Researcher: The target is a bacterial response regulator, possibly a single domain of it: MTSEAKRILVIEDDQQVRKLFQVKLSRLGYVVDEASDGNEGLSSCQKNRYDLVITDLVMPEKEGIETIIELKKDYSDIKIIAISGGGRLDPSNYLNIAKKLGANRVFTKPVEWDQMIEAVEKLTSEA

The starting minibinder is: SPAAYAIIMKLLRIRIKYARYEGVDRYFNIFSKITLAYLNGEISEEEAERQLRRYEREMEEEIRRQ

Modeller: All structures and effects here are computed predictions, with no binding measurements behind them.

Researcher: Binder R15 forms a salt bridge with target E63 and rests against target Y94, while binder D25 pairs with target R88. Would R15Y with D25E impair recognition?

Modeller: Yes, recognition is predicted to suffer, so the start remains the current lead. The variant has no reliable docking position, perhaps because tyrosine cannot replace arginine's positive charge.

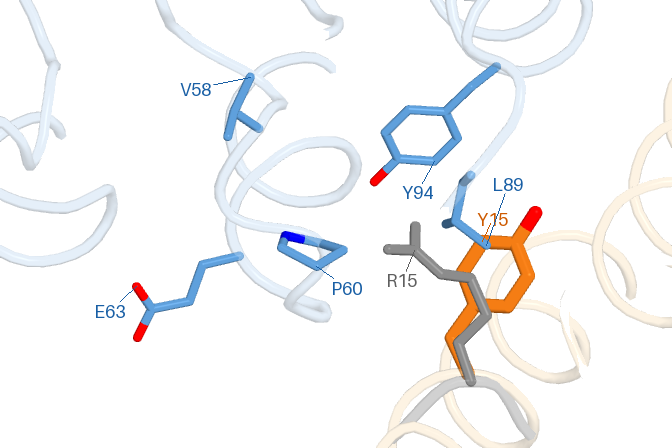
R15Y near target E63, L89 and Y94, with the old side chain gray, the new one orange and target residues blue. These views use one predicted model apiece and draw its polar contacts as dashes; the description keeps to bonds found in a majority of the models.

Researcher: How would L11F with D25E change engagement? L11 touches target Y94, and D25 bridges to target R88.

Modeller: Predicted engagement is about the same, and the current lead stays. F11 still meets Y94, while E25 keeps the bridge and reaches target L89. The longer acid seems tolerable, which points to R15Y in the previous variant.

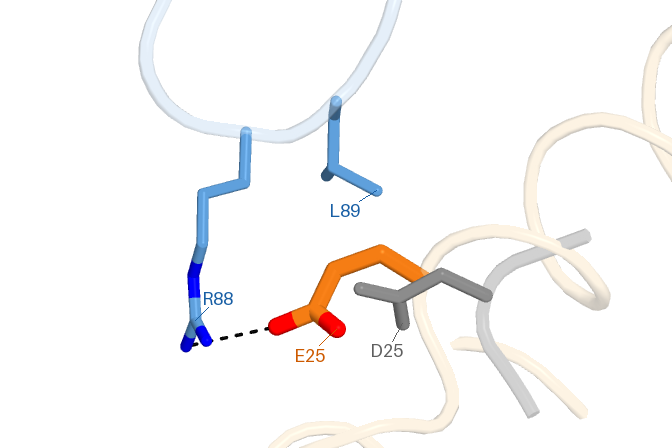
D25E beside target R88 and L89.

Researcher: On the second helix, L36 lies against target N93, N96 and I97, and N40 hydrogen-bonds to target K100. What do L36K and N40I do to binding?

Modeller: They sharply erode predicted binding, leaving no dependable pose. Lysine probably suits the greasy I97 surface poorly, and isoleucine's side chain cannot hydrogen-bond.

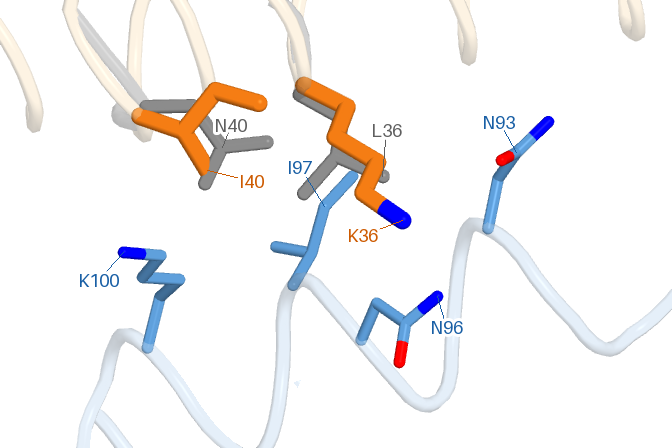
L36K and N40I overlaid on the earlier pose, near target N93, N96, I97 and K100.

Researcher: I8 touches target L101, and R15 meets target E63 and Y94. Does the I8V, R15Y variant bind more or less avidly than the current lead?

Modeller: Less avidly, in the prediction. V8 keeps L101, but Y15 only grazes Y94 and loses the salt bridge, the likelier cost.

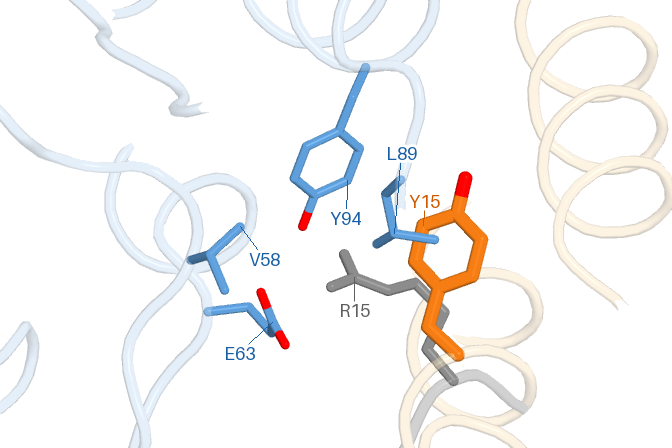
R15Y among target V58, E63, L89 and Y94.

Researcher: L12 sits against target E63 and I65, near R15's bridge to E63. Would L12M with R15W impair recognition?

Modeller: Yes, modelled recognition declines. M12 trades I65 for target E66, and W15 moves to target L89. Hydrophobic bulk apparently does not compensate for the missing charge pair.

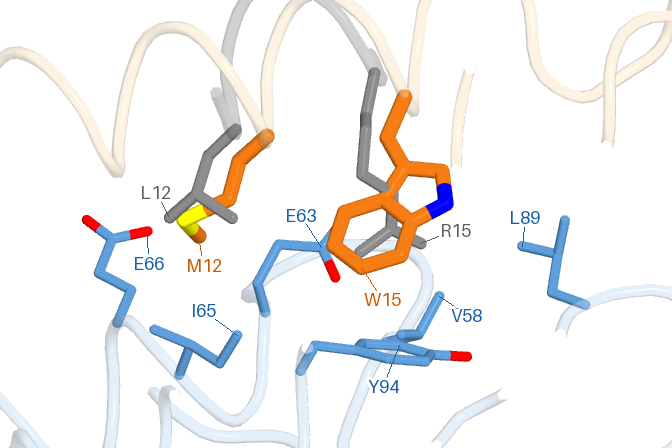
R15W and L12M near target E63, I65, E66 and L89.

Researcher: How would L11F with S32D change engagement? Both old residues touch target Y94, and S32 hydrogen-bonds to target N93.

Modeller: Predicted engagement strengthens, making this the current lead. F11 adds target I97, and D32 nestles against N93 and Y94 without the hydrogen bond. Binder L12, I16 and L39 gain target E66, E63 and L101 respectively. Since L11F did not help alongside D25E, aspartate may matter more, though it is not isolated.

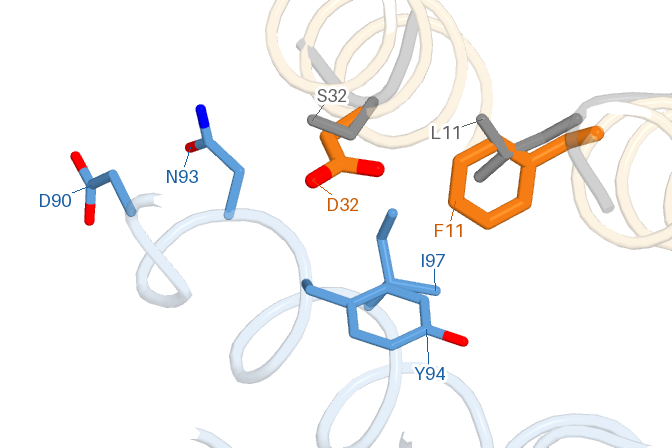
S32D and L11F near target D90, N93, Y94 and I97.

Researcher: K33 brushes target N93, and L36 covers target N93, N96 and I97. What do K33M and L36Y do to binding?

Modeller: They reduce predicted binding. M33 remains peripheral, and Y36 keeps N96 and I97 but loses N93. Leucine may simply fit this patch more closely.

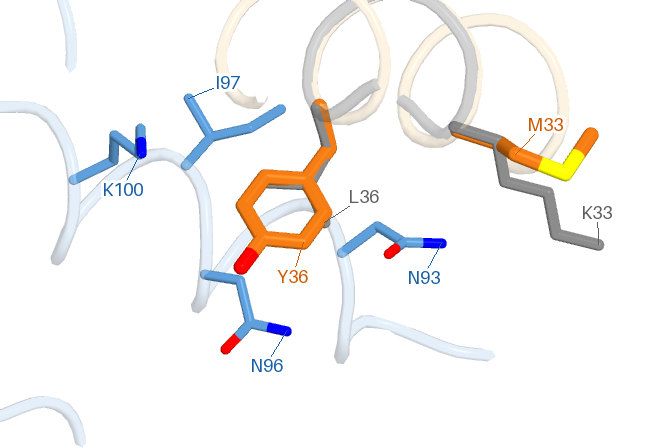
L36Y and K33M beside target N93, N96, I97 and K100.

Researcher: In the current lead, R13 pairs with target E66, while Y21 and F28 make no stable contact. Does R13L, Y21R, F28Y bind more or less avidly?

Modeller: Less avidly, by prediction. Y28 reaches target L89 and R21 skims target R88, but L13 loses contact, R15 loses its bridge and I16 leaves target E61. Losing two salt bridges plausibly outweighs the gains.

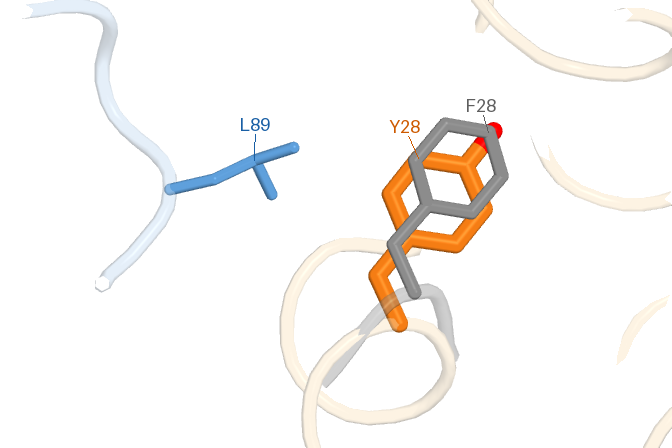
F28Y beside target L89.

Researcher: I7 is off the interface, R13 bridges to target E66, and D32 touches target N93 and Y94. Would I7L, R13S and D32S impair recognition?

Modeller: Yes, predicted recognition drops. S32 regains the N93 hydrogen bond, but L7 and S13 hold nothing, and F11, I16 and L39 each lose a contact. Either the lost bridge or the lost aspartate could be responsible.

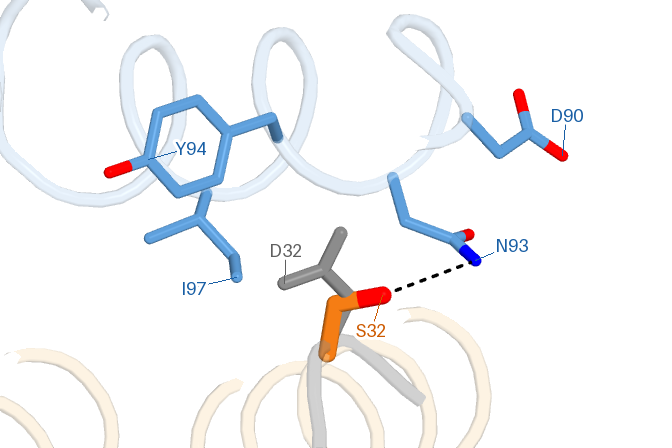
D32S near target D90, N93, Y94 and I97.

Researcher: How would D25E with D32W change engagement? D25 now touches target L89, and D32 target N93 and Y94.

Modeller: Modelled engagement weakens greatly, with no trustworthy pose. Glutamate was tolerated earlier, so I suspect tryptophan is too large for position 32.

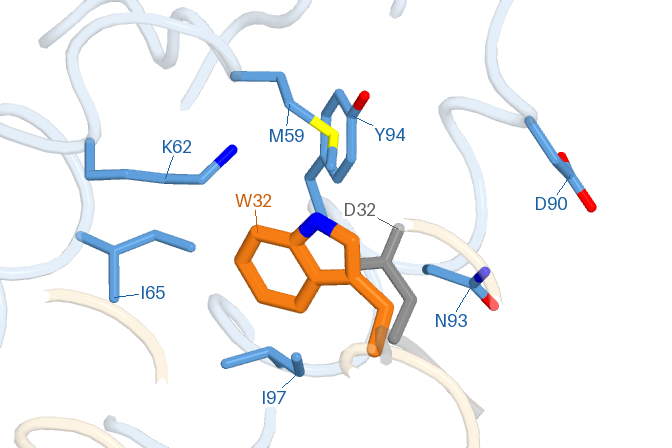
D32W among target I65, D90, N93, Y94 and I97.

Researcher: What do R15E, D25E and K33R do to binding? The old residues respectively bridge to target E63, touch target L89 and brush target N93.

Modeller: Predicted binding falls steeply, and the placement becomes uncertain. E15 would put a negative charge beside E63, probably turning attraction into repulsion.

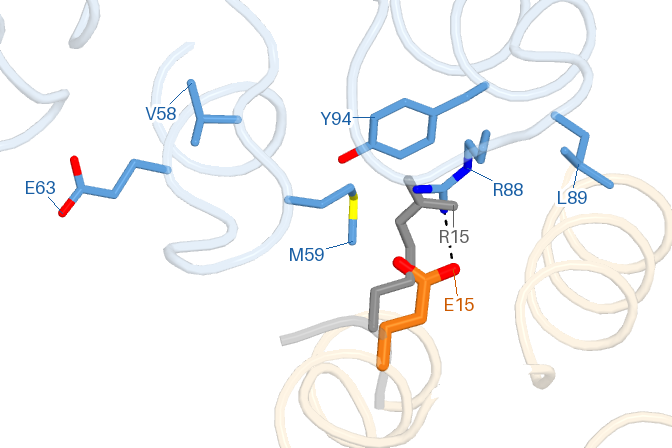
R15E near target E63, R88 and Y94.

Researcher: I16 touches target E61 and E63, A19 has no stable partner, and D32 meets target N93 and Y94. Does I16M, A19G, D32A bind more or less avidly?

Modeller: Less avidly, as computed. M16 only grazes target P60 and E63, G19 stays uninvolved, and A32 keeps just N93. The thinner packing seems to outweigh a new hydrogen bond from R15 to Y94.

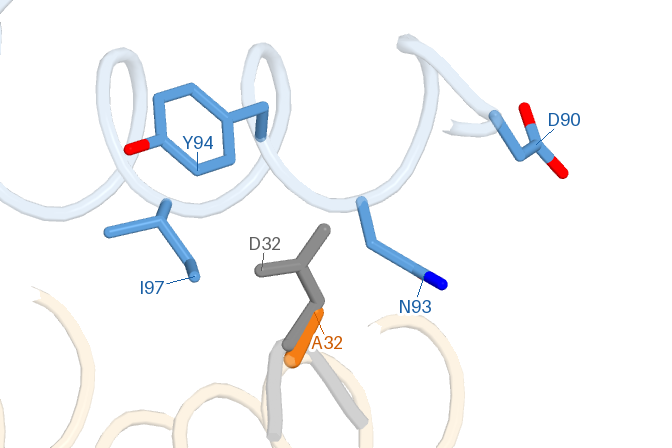
D32A near target D90, N93 and Y94.

Researcher: I8 lies against target I69 and L101, and D32 against target N93 and Y94. Would I8L with D32N impair recognition?

Modeller: Yes, it is predicted to. L8 keeps both partners, but N32 only skims N93, Y94 and I97, and L12 leaves target E66. Asparagine resembles aspartate in shape, so the charge may matter, although I8L could contribute.

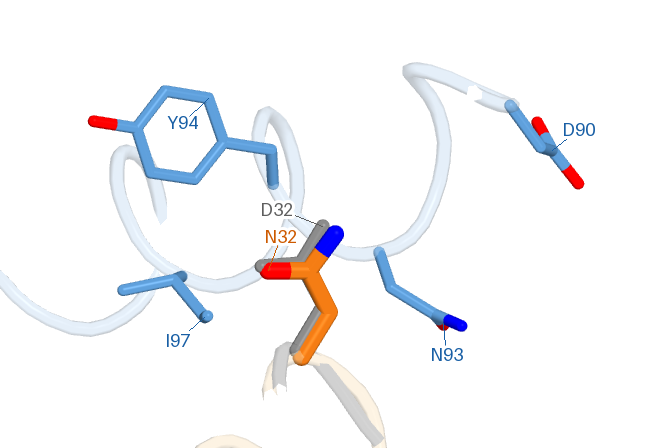
D32N near target D90, N93, Y94 and I97.

Researcher: I14, F28 and the third helix's R53 all lack lasting target contacts. How would I14L, F28L and R53E change engagement?

Modeller: Predicted engagement improves, and this becomes the current lead. L28 settles against target L89, and Y21 makes a backbone hydrogen bond to target R88, though I16 leaves target E61. Leucine may seat this end better, but L14 and E53, still without contacts, could help indirectly.

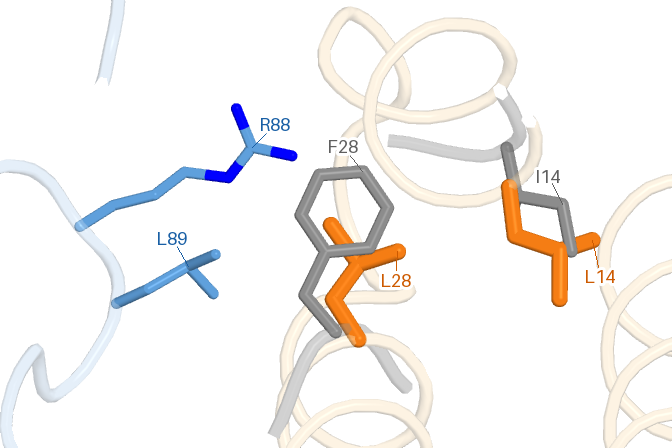
F28L and I14L, with target R88 and L89.

Researcher: I8 touches target I69 and L101, and F11 target Y94 and I97. What do I8V and F11L do to binding?

Modeller: They boost predicted binding, and both carry into the current lead. V8 keeps only L101 and L11 only Y94, while L12 gains Y94. Smaller side chains might let the helix settle, but the contacts alone do not explain the gain.

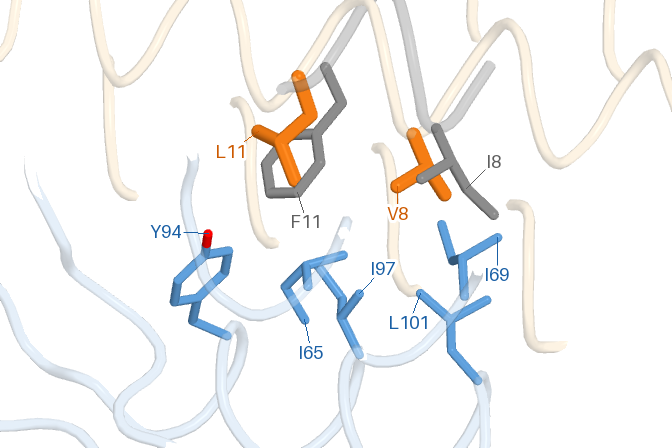
I8V and F11L near target I69, Y94, I97 and L101.

Researcher: Now V8 touches target L101, A19 has a backbone hydrogen bond to target R88, and D32 touches target Y94. Does V8I, A19Y, D32L bind more or less avidly?

Modeller: Much less avidly, in the model. All those contacts survive, L32 adds target N93, L12 gains target E63, and R15 hydrogen-bonds to Y94. The contacts do not account for the drop, though aspartate is again missing.

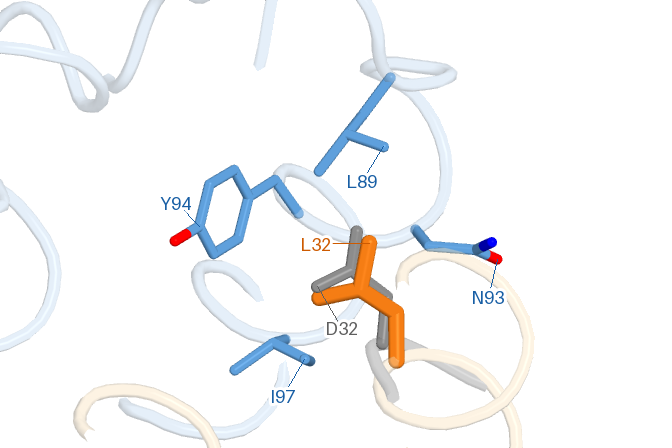
D32L near target L89, N93, Y94 and I97.

Researcher: V8 rests on target L101, and I16 on target E63. Would V8D with I16Q impair recognition?

Modeller: Yes, severely, and the prediction yields no convincing pose. Burying aspartate against a hydrophobic patch is probably costly, though Q16 may share the blame.

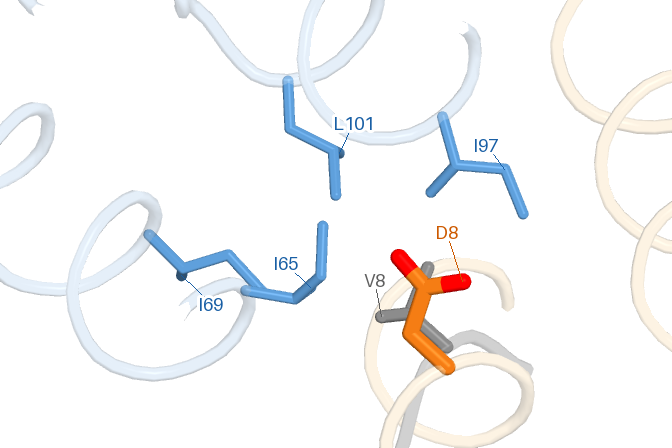
V8D overlaid on the earlier pose, near target I65, I69, I97 and L101.

Researcher: How would R15Y, D32N and T35I change engagement? R15 bridges to target E63, D32 touches target Y94, and T35 touches target I97.

Modeller: Predicted engagement weakens drastically, with no settled placement. Y15 and N32 each appeared in weaker variants before, so I35's role is unclear.

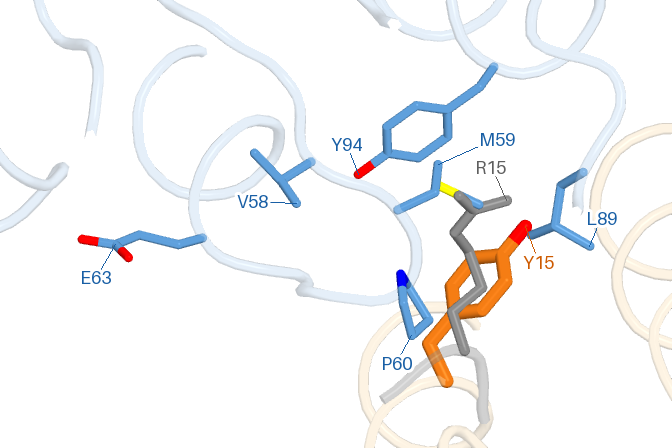
R15Y near target E63, L89 and Y94.

Researcher: L28 touches target L89, and N40 brushes target K100. What do L28Y and N40V do to binding?

Modeller: They lower predicted binding. V40 meets K100, but Y28 shifts to target R88, which loses its backbone hydrogen bonds with A19 and Y21 and its packing with D25. The larger ring may disturb that loop.

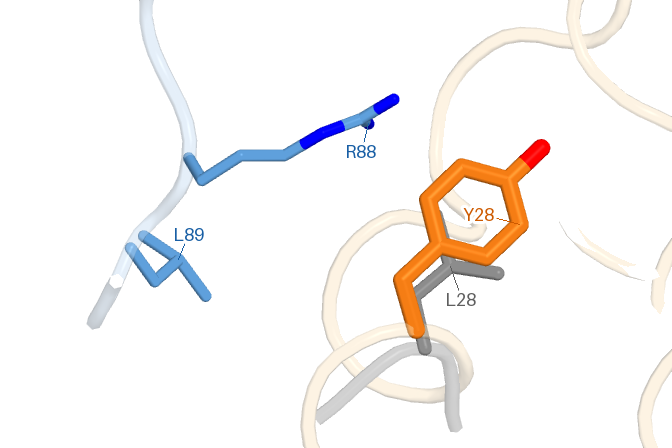
L28Y beside target R88 and L89.

Researcher: Which design is best overall?

Modeller: The current lead, carrying I8V, I14L, F28L, S32D and R53E, has a confidently modelled interface and far better predicted binding than the start: SPAAYAIVMKLLRLRIKYARYEGVDRYLNIFDKITLAYLNGEISEEEAERQLERYEREMEEEIRRQ

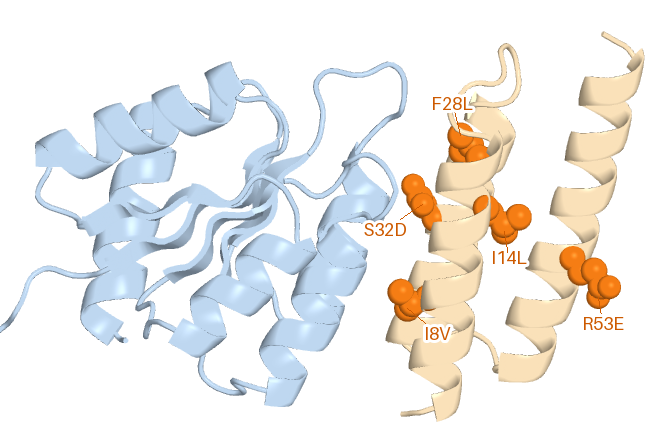
The final complex, with the target pale blue, the binder pale orange and side chains changed from the start as orange spheres.

Researcher: What does this target want from a binder?

Modeller: The predictions favor modest hydrophobic side chains: binder V8, L11 and L12 against target L101, Y94 and I65, L28 against L89, and L36 and L39 around I97. They favor R15 paired with target E63, and an acid at 25 plus backbone hydrogen bonds from 19 and 21 holding target R88. Aspartate is preferred at 32, beside target Y94, for reasons the contacts leave unclear.

They disfavor charges at 8 or 36, aromatic or acidic residues at 15, tyrosine at 28 or 36, and especially bulky hydrophobes at 32. Every variant combines mutations, so these individual preferences remain inferences.